Client: The target is a bacterial thioredoxin-dependent peroxiredoxin: MKVGERAPDFTLTDQDKNEINLTKDLLSKGGDVVLTFYPFDFSPVCTTEMQCFTGDIAKFEQKGATVVGISCDSFFAHKAWADTLGLKTTLLADMHREVCKAYGFYFPPLNCAARGTVVIGPDGVVKWVNARELKDAVKNDELLAAIS

My starting minibinder is: GYYFNEEDYEEAMKELKKLIKKAKNNDPEAQLEVILPLRMLDMLQEALYEAEEKGDGDGEIPEEEVKKIFEKSAKDAATLKKFFAKNLI

Structure prediction before any mutation:
């Protein structure tokens, strides 16, 4: 995934069983959309990342941005994880691995999403890309600086 | 039972939620105690969804498909255990 490319469209199920489409449900809000891919619900680095997104939710909202987590876990796993930790971000279930593959964030050795974050403008064009090693949580201050 | 249905899935999820409450973050063994059964339950949930989509309406996974899922889950578990022994995720 590169800056300036059109973000691949998708429809995935969130932790509350809502079907969420990137264009119709997220980009239509008129702000930036942050997609953050991660390997597994309940793993330590993923937990740290998602707790930080929850802690910073007001900062993203002040910029008009929507933060969405994506993994290959089911919507049941997402719901259990979100309830246990009080997570406030939308979590999308890419159970068929199609979305993480389309974004270049598929990790074949574990058949899961790799760790990576993209910022998509309301026009559907990628503005920022951050691919990271599995051990490295995103730095929210860098991410917030990338949002207009 | 011999077949796997939505009630079996819900009961397994209740037991898993107890483990989730006890698991400590940042401990690789605690992670695997939760992640491995979740991945197996995800495979079972997908199979339940496919059974429902076929229109027979039972919401039951045939024994042969359950066996294939358990075999896939065992291979998946071996791969994840090896990887988690060397990596923080």
């Amino acid at each position: 995934m590169k800056v300036g490319e059109r973000a691949p469209d998708f429809t995935l199920t969130d932790q509350d069983k809502n079907e969420i489409n990137l264009t119709k449900d997220l980009l239509s809000k008129g702000g930036d959309v942050v997609l953050t891919f991660y390997p597994f619900d309940f793993s330590p680095v993923c937990t740290t990342e998602m707790q930080c997104f929850t802690g910073d939710i007001a900062k993203f909202e002040q910029k008009g941005a929507t933060v969405v987590g994506i993994s290959c876990d089911s919507f049941f796993a997402h719901k259990a994880w979100a309830d246990t930790l009080g997570l406030k971000t939308t979590l999308l279930a890419d159970m068929h691995r199609e979305v993480c593959k389309a974004y270049g964030f598929y990790f074949p050795p574990l058949n899961c999403a790799a760790r990576g974050t993209v910022v998509i403008g309301p026009d559907g064009v990628v503005k920022w890309v951050n691919a990271r090693e599995l051990k490295d949580a995103v730095k929210n201050d860098e991410l917030l600086a990338a949002i207009s | 039972g011999y077949y796997f249905n939505e009630e079996d899935y819900e009961e397994a999820m209740k037991e898993l939620k107890k483990l989730i409450k006890k698991a400590k973050n940042n401990d690789p063994e605690a992670q695997l105690e939760v992640i491995l059964p979740l991945r197996m339950l995800d495979m079972l949930q997908e199979a339940l969804y496919e059974a429902e989509e076929k229109g027979d309406g039972d919401g039951e996974i045939p024994e042969e498909e359950v066996k294939k899922i358990f075999e896939k889950s065992a291979k998946d578990a071996a791969t994840l255990k090896k990887f988690f022994a060397k990596n923080l995720i």

Consultant: Every structure and outcome here is computed from models of the complex, not measured.

Client: Can the binder mutant M13Q/L80P out-bind the starting design?

Consultant: No, it is predicted to fall far short. Originally, M13 rests against target F76, and L80 against target F40 and L110. The mutant has no reliable placement. Proline probably disrupts helix 3, though glutamine also makes a greasy contact more polar.

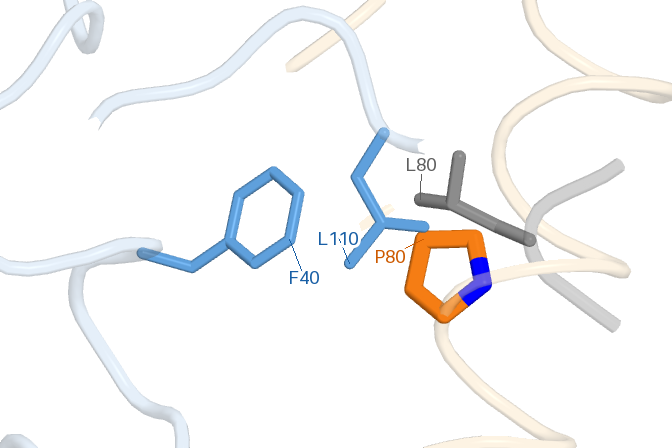
L80P beside target F40 and L110, with the old side chain gray, the new one orange and target residues blue. Dashes in these pictures mark polar contacts in a single prediction; some don't hold up in repeat predictions, and the text doesn't count them.

Client: Does F83D/F84Y increase binding, decrease it or leave it unchanged?

Consultant: Predicted binding decreases sharply, with no dependable docking. F83 normally nestles among target F107, L110 and L134, and F84 meets target F40. A charged aspartate seems ill suited to that hydrophobic patch.

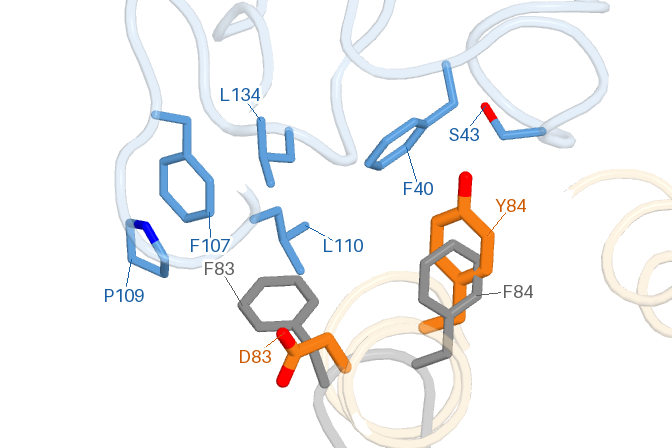
F83D/F84Y near target F40, F107, L110 and L134.

Client: Rank Q31T/R39V/L88F against the baseline, still the starting design.

Consultant: The baseline is predicted to bind far more strongly. There, Q31 touches target S43 and P44, L88 covers target P44 and V45, and R39 lies along target F40 while hydrogen-bonding to the target's L110 backbone. Valine cannot make that bond, but the mutant's position is too uncertain to apportion blame.

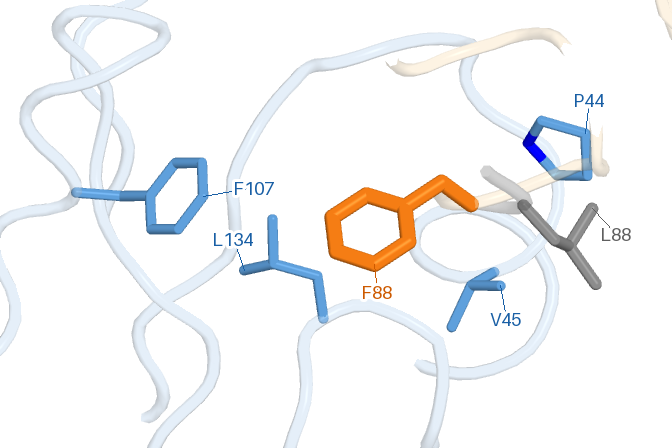
L88F near target P44, V45, F107 and L134.

Client: What is the effect of Q31H/R39N?

Consultant: Negative, as modelled. H31 trades target S43 and P44 for F42 and T47, hydrogen-bonding to the F42 backbone. N39 only grazes target F40 and loses the L110 bond. Arginine's reach may matter more than escaping the like charge of target R97.

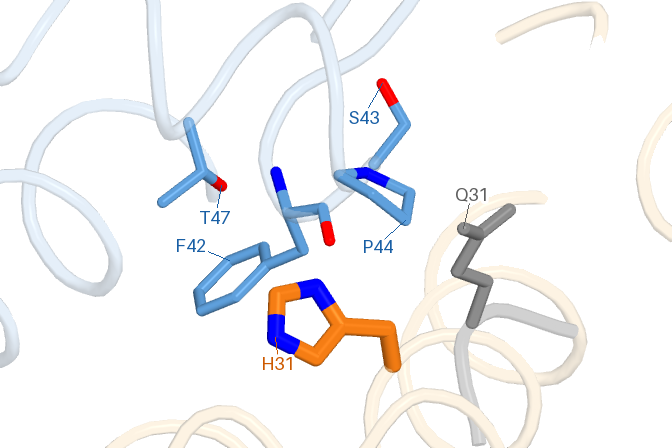
Q31H beside target F42, S43, P44 and T47.

Client: Tell me if T79D/F84L/I89Y compromises binding.

Consultant: Yes, severely in the prediction, and no trustworthy arrangement emerges. In the baseline, T79 skims target P109 and L110, and F84 meets target F40. I89 sits against target F40 and L134, its backbone bonding to target S43 and V45. Tyrosine may crowd that spot, though either other substitution could contribute.

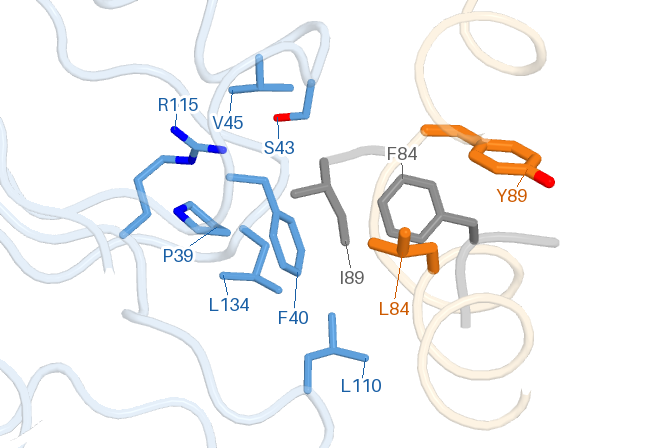
I89Y/F84L laid onto the earlier design's pose, near target F40, S43, V45 and L134.

Client: What consequence does Q45Y/E53R have?

Consultant: Predicted binding becomes stronger, making this the new baseline. Q45 touches only target F76, whereas Y45 also reaches target F75 and M95. A broad ring plausibly covers that hydrophobic surface better. Position 53 makes no lasting contact either way, although its charge reversal could still contribute.

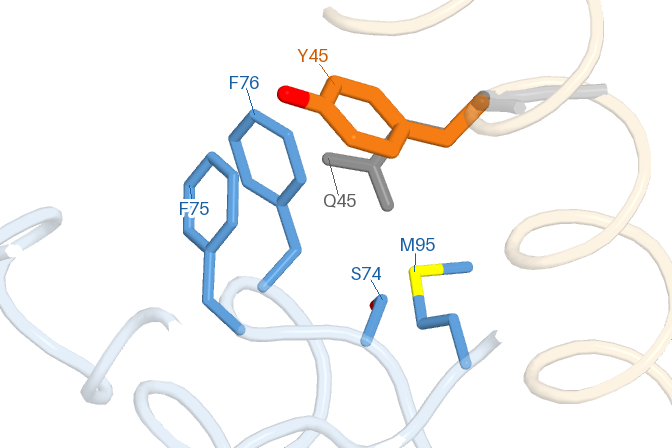
Q45Y beside target S74, F75, F76 and M95.

Client: Can D42N/E46T/F84I beat that baseline?

Consultant: No, it is expected to fall short. N42 keeps the hydrogen bonds to target S74 and replaces a like-charge encounter with target D73 by another bond. However, T46 loses glutamate's bond to target H96, and I84 leaves target F40. Those shorter side chains may cost more than asparagine gains.

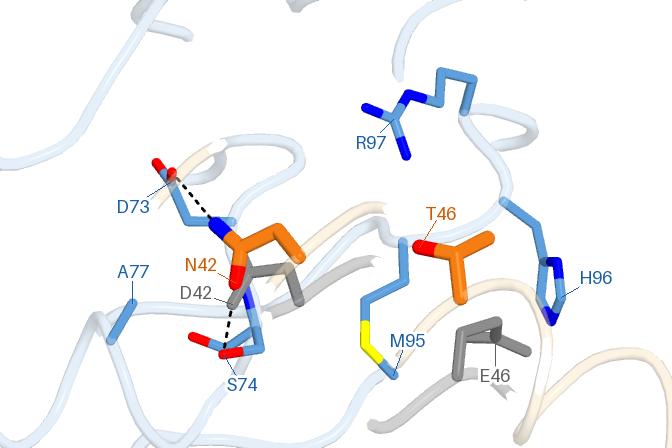
D42N/E46T near target D73, S74, M95 and H96.

Client: How would you classify binding for I20L/F84Y?

Consultant: Decreased, by prediction. I20 spans target F42 and T84, while L20 keeps only F42. The ring at 84 shifts from target F40 to P44, and binder I35 also loses F40, suggesting a looser fit. This mutant still docks with F84Y, which hints that F83D causes the earlier collapse.

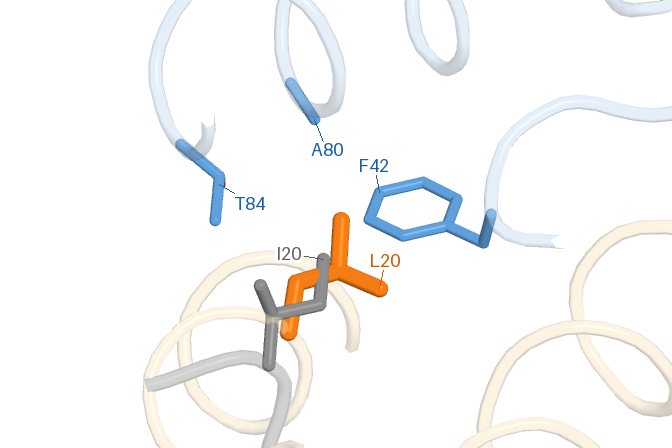
I20L beside target F42, A80 and T84.

Client: Which binds more strongly, I20V/I89L or the baseline?

Consultant: The baseline, in the models. V20 still meets target F42 and T84, and L89 keeps target F40, L134 and its backbone bonds, so direct contacts don't explain it. Elsewhere, binder I35 loses target F40 and binder L88 loses target P44 and V45, perhaps through subtle shape changes.

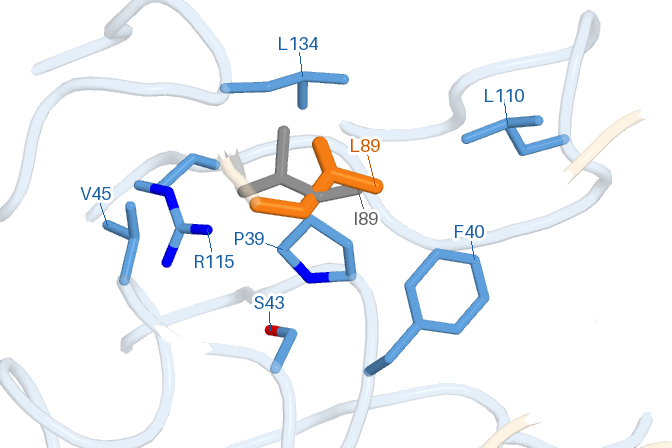
I89L near target F40, S43, V45 and L134.

Client: What's the effect of L38F/E46L/F83Y?

Consultant: Positive, as predicted, so it becomes the baseline. F38 keeps target F42 and A77, and Y83 keeps target F107, L110 and L134. L46 leans on target H96 in place of glutamate's hydrogen bond and M95 contact. Binder E6 gains target F76 and a salt bridge to target K17, while binder K24 reaches target L85. Larger rings may improve the fit, but no substitution earns the credit alone.

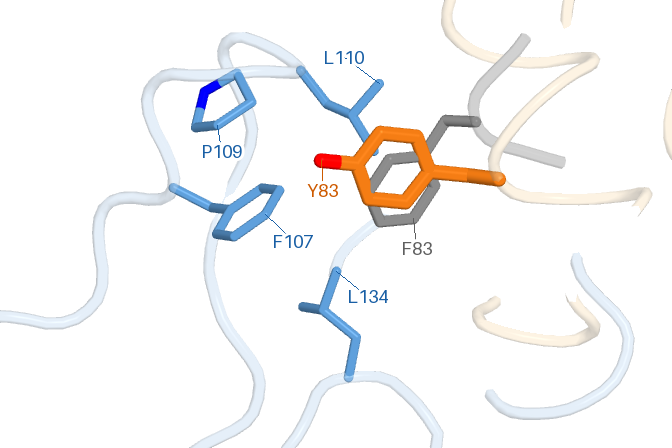
F83Y among target F107, P109, L110 and L134.

Client: Does M13T/V34L compromise binding?

Consultant: Yes, predicted binding suffers badly. T13 gives up methionine's contact with target F76 and merely brushes target A80, probably being too short. L34 meets target F42 as valine does, but binder I20 loses that ring, possibly through crowding.

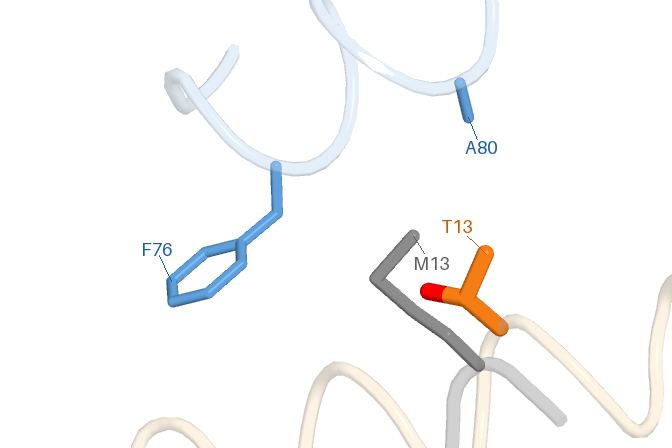
M13T near target F76 and A80.

Client: What follows from Y9A/K17Y/D76L?

Consultant: Modelled binding becomes much weaker. Alanine removes Y9's hydrogen bond to target S74 and its contact with target F76. Binder E6 and E10 also leave F76, and E6's salt bridge breaks. Y17 newly meets target A80, and L76 settles against target L110, which aspartate only skims, but these gains apparently cannot compensate.

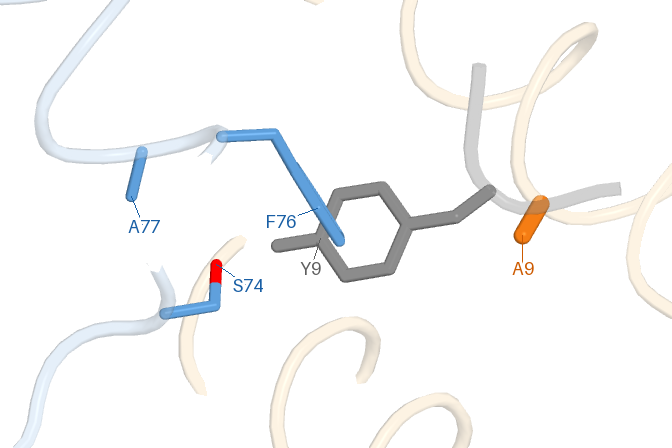
Y9A near target S74, F76 and A77.

Client: Can K17Y/N87G outdo the baseline?

Consultant: No, it is predicted to lag. Binder K17 has no stable target partner, and Y17 again reaches target A80. Position 87 hardly touches target K135 either way. Binder E6 loses target K17 and F76, and Y9 loses its bond to target S74. Both K17Y mutants shed those contacts, so tyrosine may nudge helix 1.

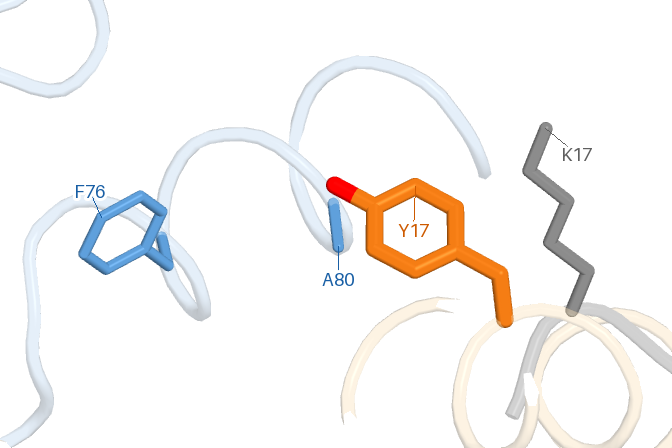
K17Y near target F76 and A80.

Client: Is binding increased, decreased or unchanged with K24L/Q31M?

Consultant: Decreased, the models suggest. L24 keeps target T84 but loses L85. M31 adds target S43 to F42 and P44, yet forfeits glutamine's hydrogen bond to the F42 backbone. Binder E6 and E10 also lose their contacts. Extra hydrophobicity alone seems insufficient here.

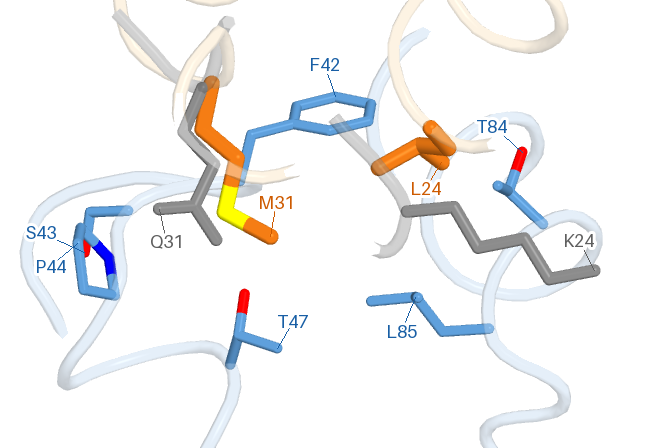
Q31M/K24L near target F42, P44, T84 and L85.

Client: How does M13E/I20G/Y49F rank against the baseline?

Consultant: The baseline appears far stronger in the prediction. E13 still meets target F76, but puts a charge against it. G20 all but abandons target F42 and T84, and F49 loses tyrosine's contact with target H96. Stripping away I20's side chain probably leaves a gap, though all three may hurt.

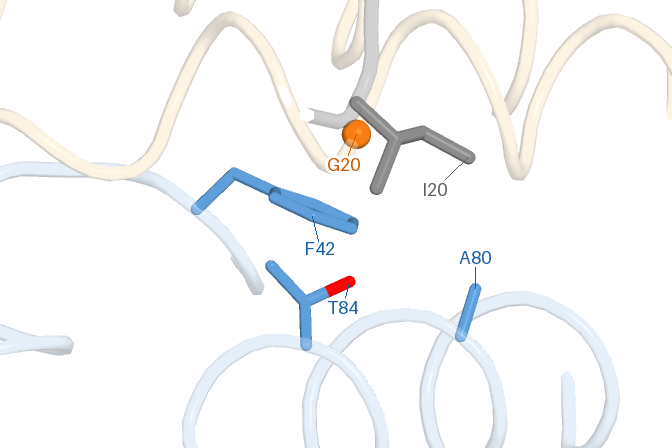
I20G near target F42, A80 and T84.

Client: And the effect of E6M/L46H?

Consultant: Strongly negative, as computed. M6 loses both the salt bridge to target K17 and the contact with target F76. H46 only brushes target M95 and H96, whereas leucine sits against H96. Losing contacts on two helices together may explain the large drop.

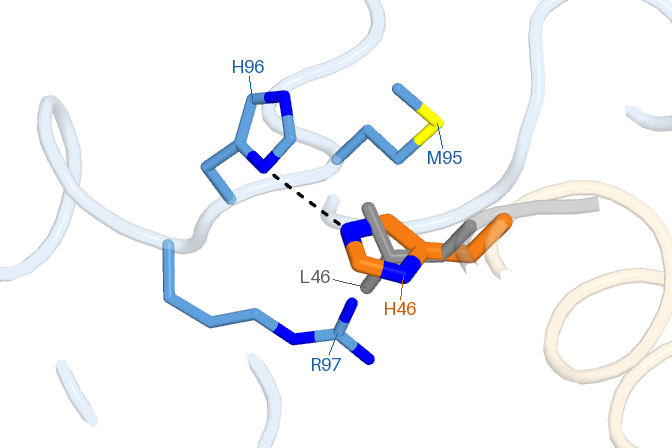
L46H near target M95, H96 and R97.

Client: Tell me whether K24Y/R39K compromises binding.

Consultant: Yes, predicted binding is heavily compromised. Y24 keeps target T84 and L85 and adds a bond to the target's F42 backbone. K39 stays against target F40 and near R97, but loses the L110 backbone bond. Binder Y9 also loses its bond to target S74. Charge alone apparently cannot replace arginine, though tyrosine may share the blame.

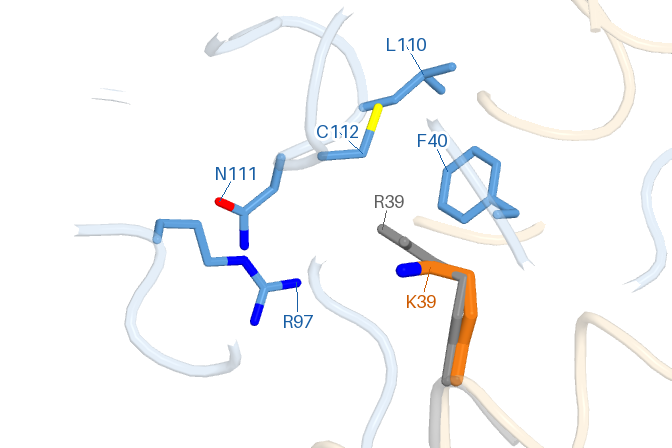
R39K near target F40, R97 and L110.

Client: Which design comes out best overall?

Consultant: The one carrying L38F/Q45Y/E46L/E53R/F83Y. It has a confidently modelled interface and is predicted to bind far better than the start.

Its sequence is: GYYFNEEDYEEAMKELKKLIKKAKNNDPEAQLEVILPFRMLDMLYLALYEAERKGDGDGEIPEEEVKKIFEKSAKDAATLKKYFAKNLI

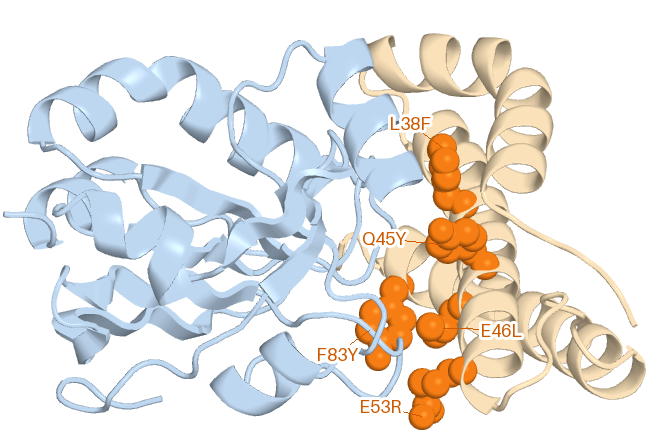
The final complex, with the target pale blue, the binder pale orange and side chains that differ from the start as orange spheres.

Client: What does this target want from a binder?

Consultant: The predictions favor well-fitted hydrophobic and aromatic side chains. Binder Y9, M13 and Y45 gather around target F76, while I20, V34, I35 and F38 surround target F42. L80 and I89 cover target F40, Y83 meets target F107, L110 and L134, and L46 and Y49 rest against target H96.

They also favor polar groups with specific partners: binder E6 with target K17, Y9 and D42 with target S74, Q31 with the target's F42 backbone, and R39 with its L110 backbone. The binder's final two residues add backbone hydrogen bonds.

They disfavor proline in helix 3, charge on hydrophobic patches, shrinking positions 9, 13 or 20, and replacing R39 or F84. Since the substitutions come in groups, these preferences remain inferences.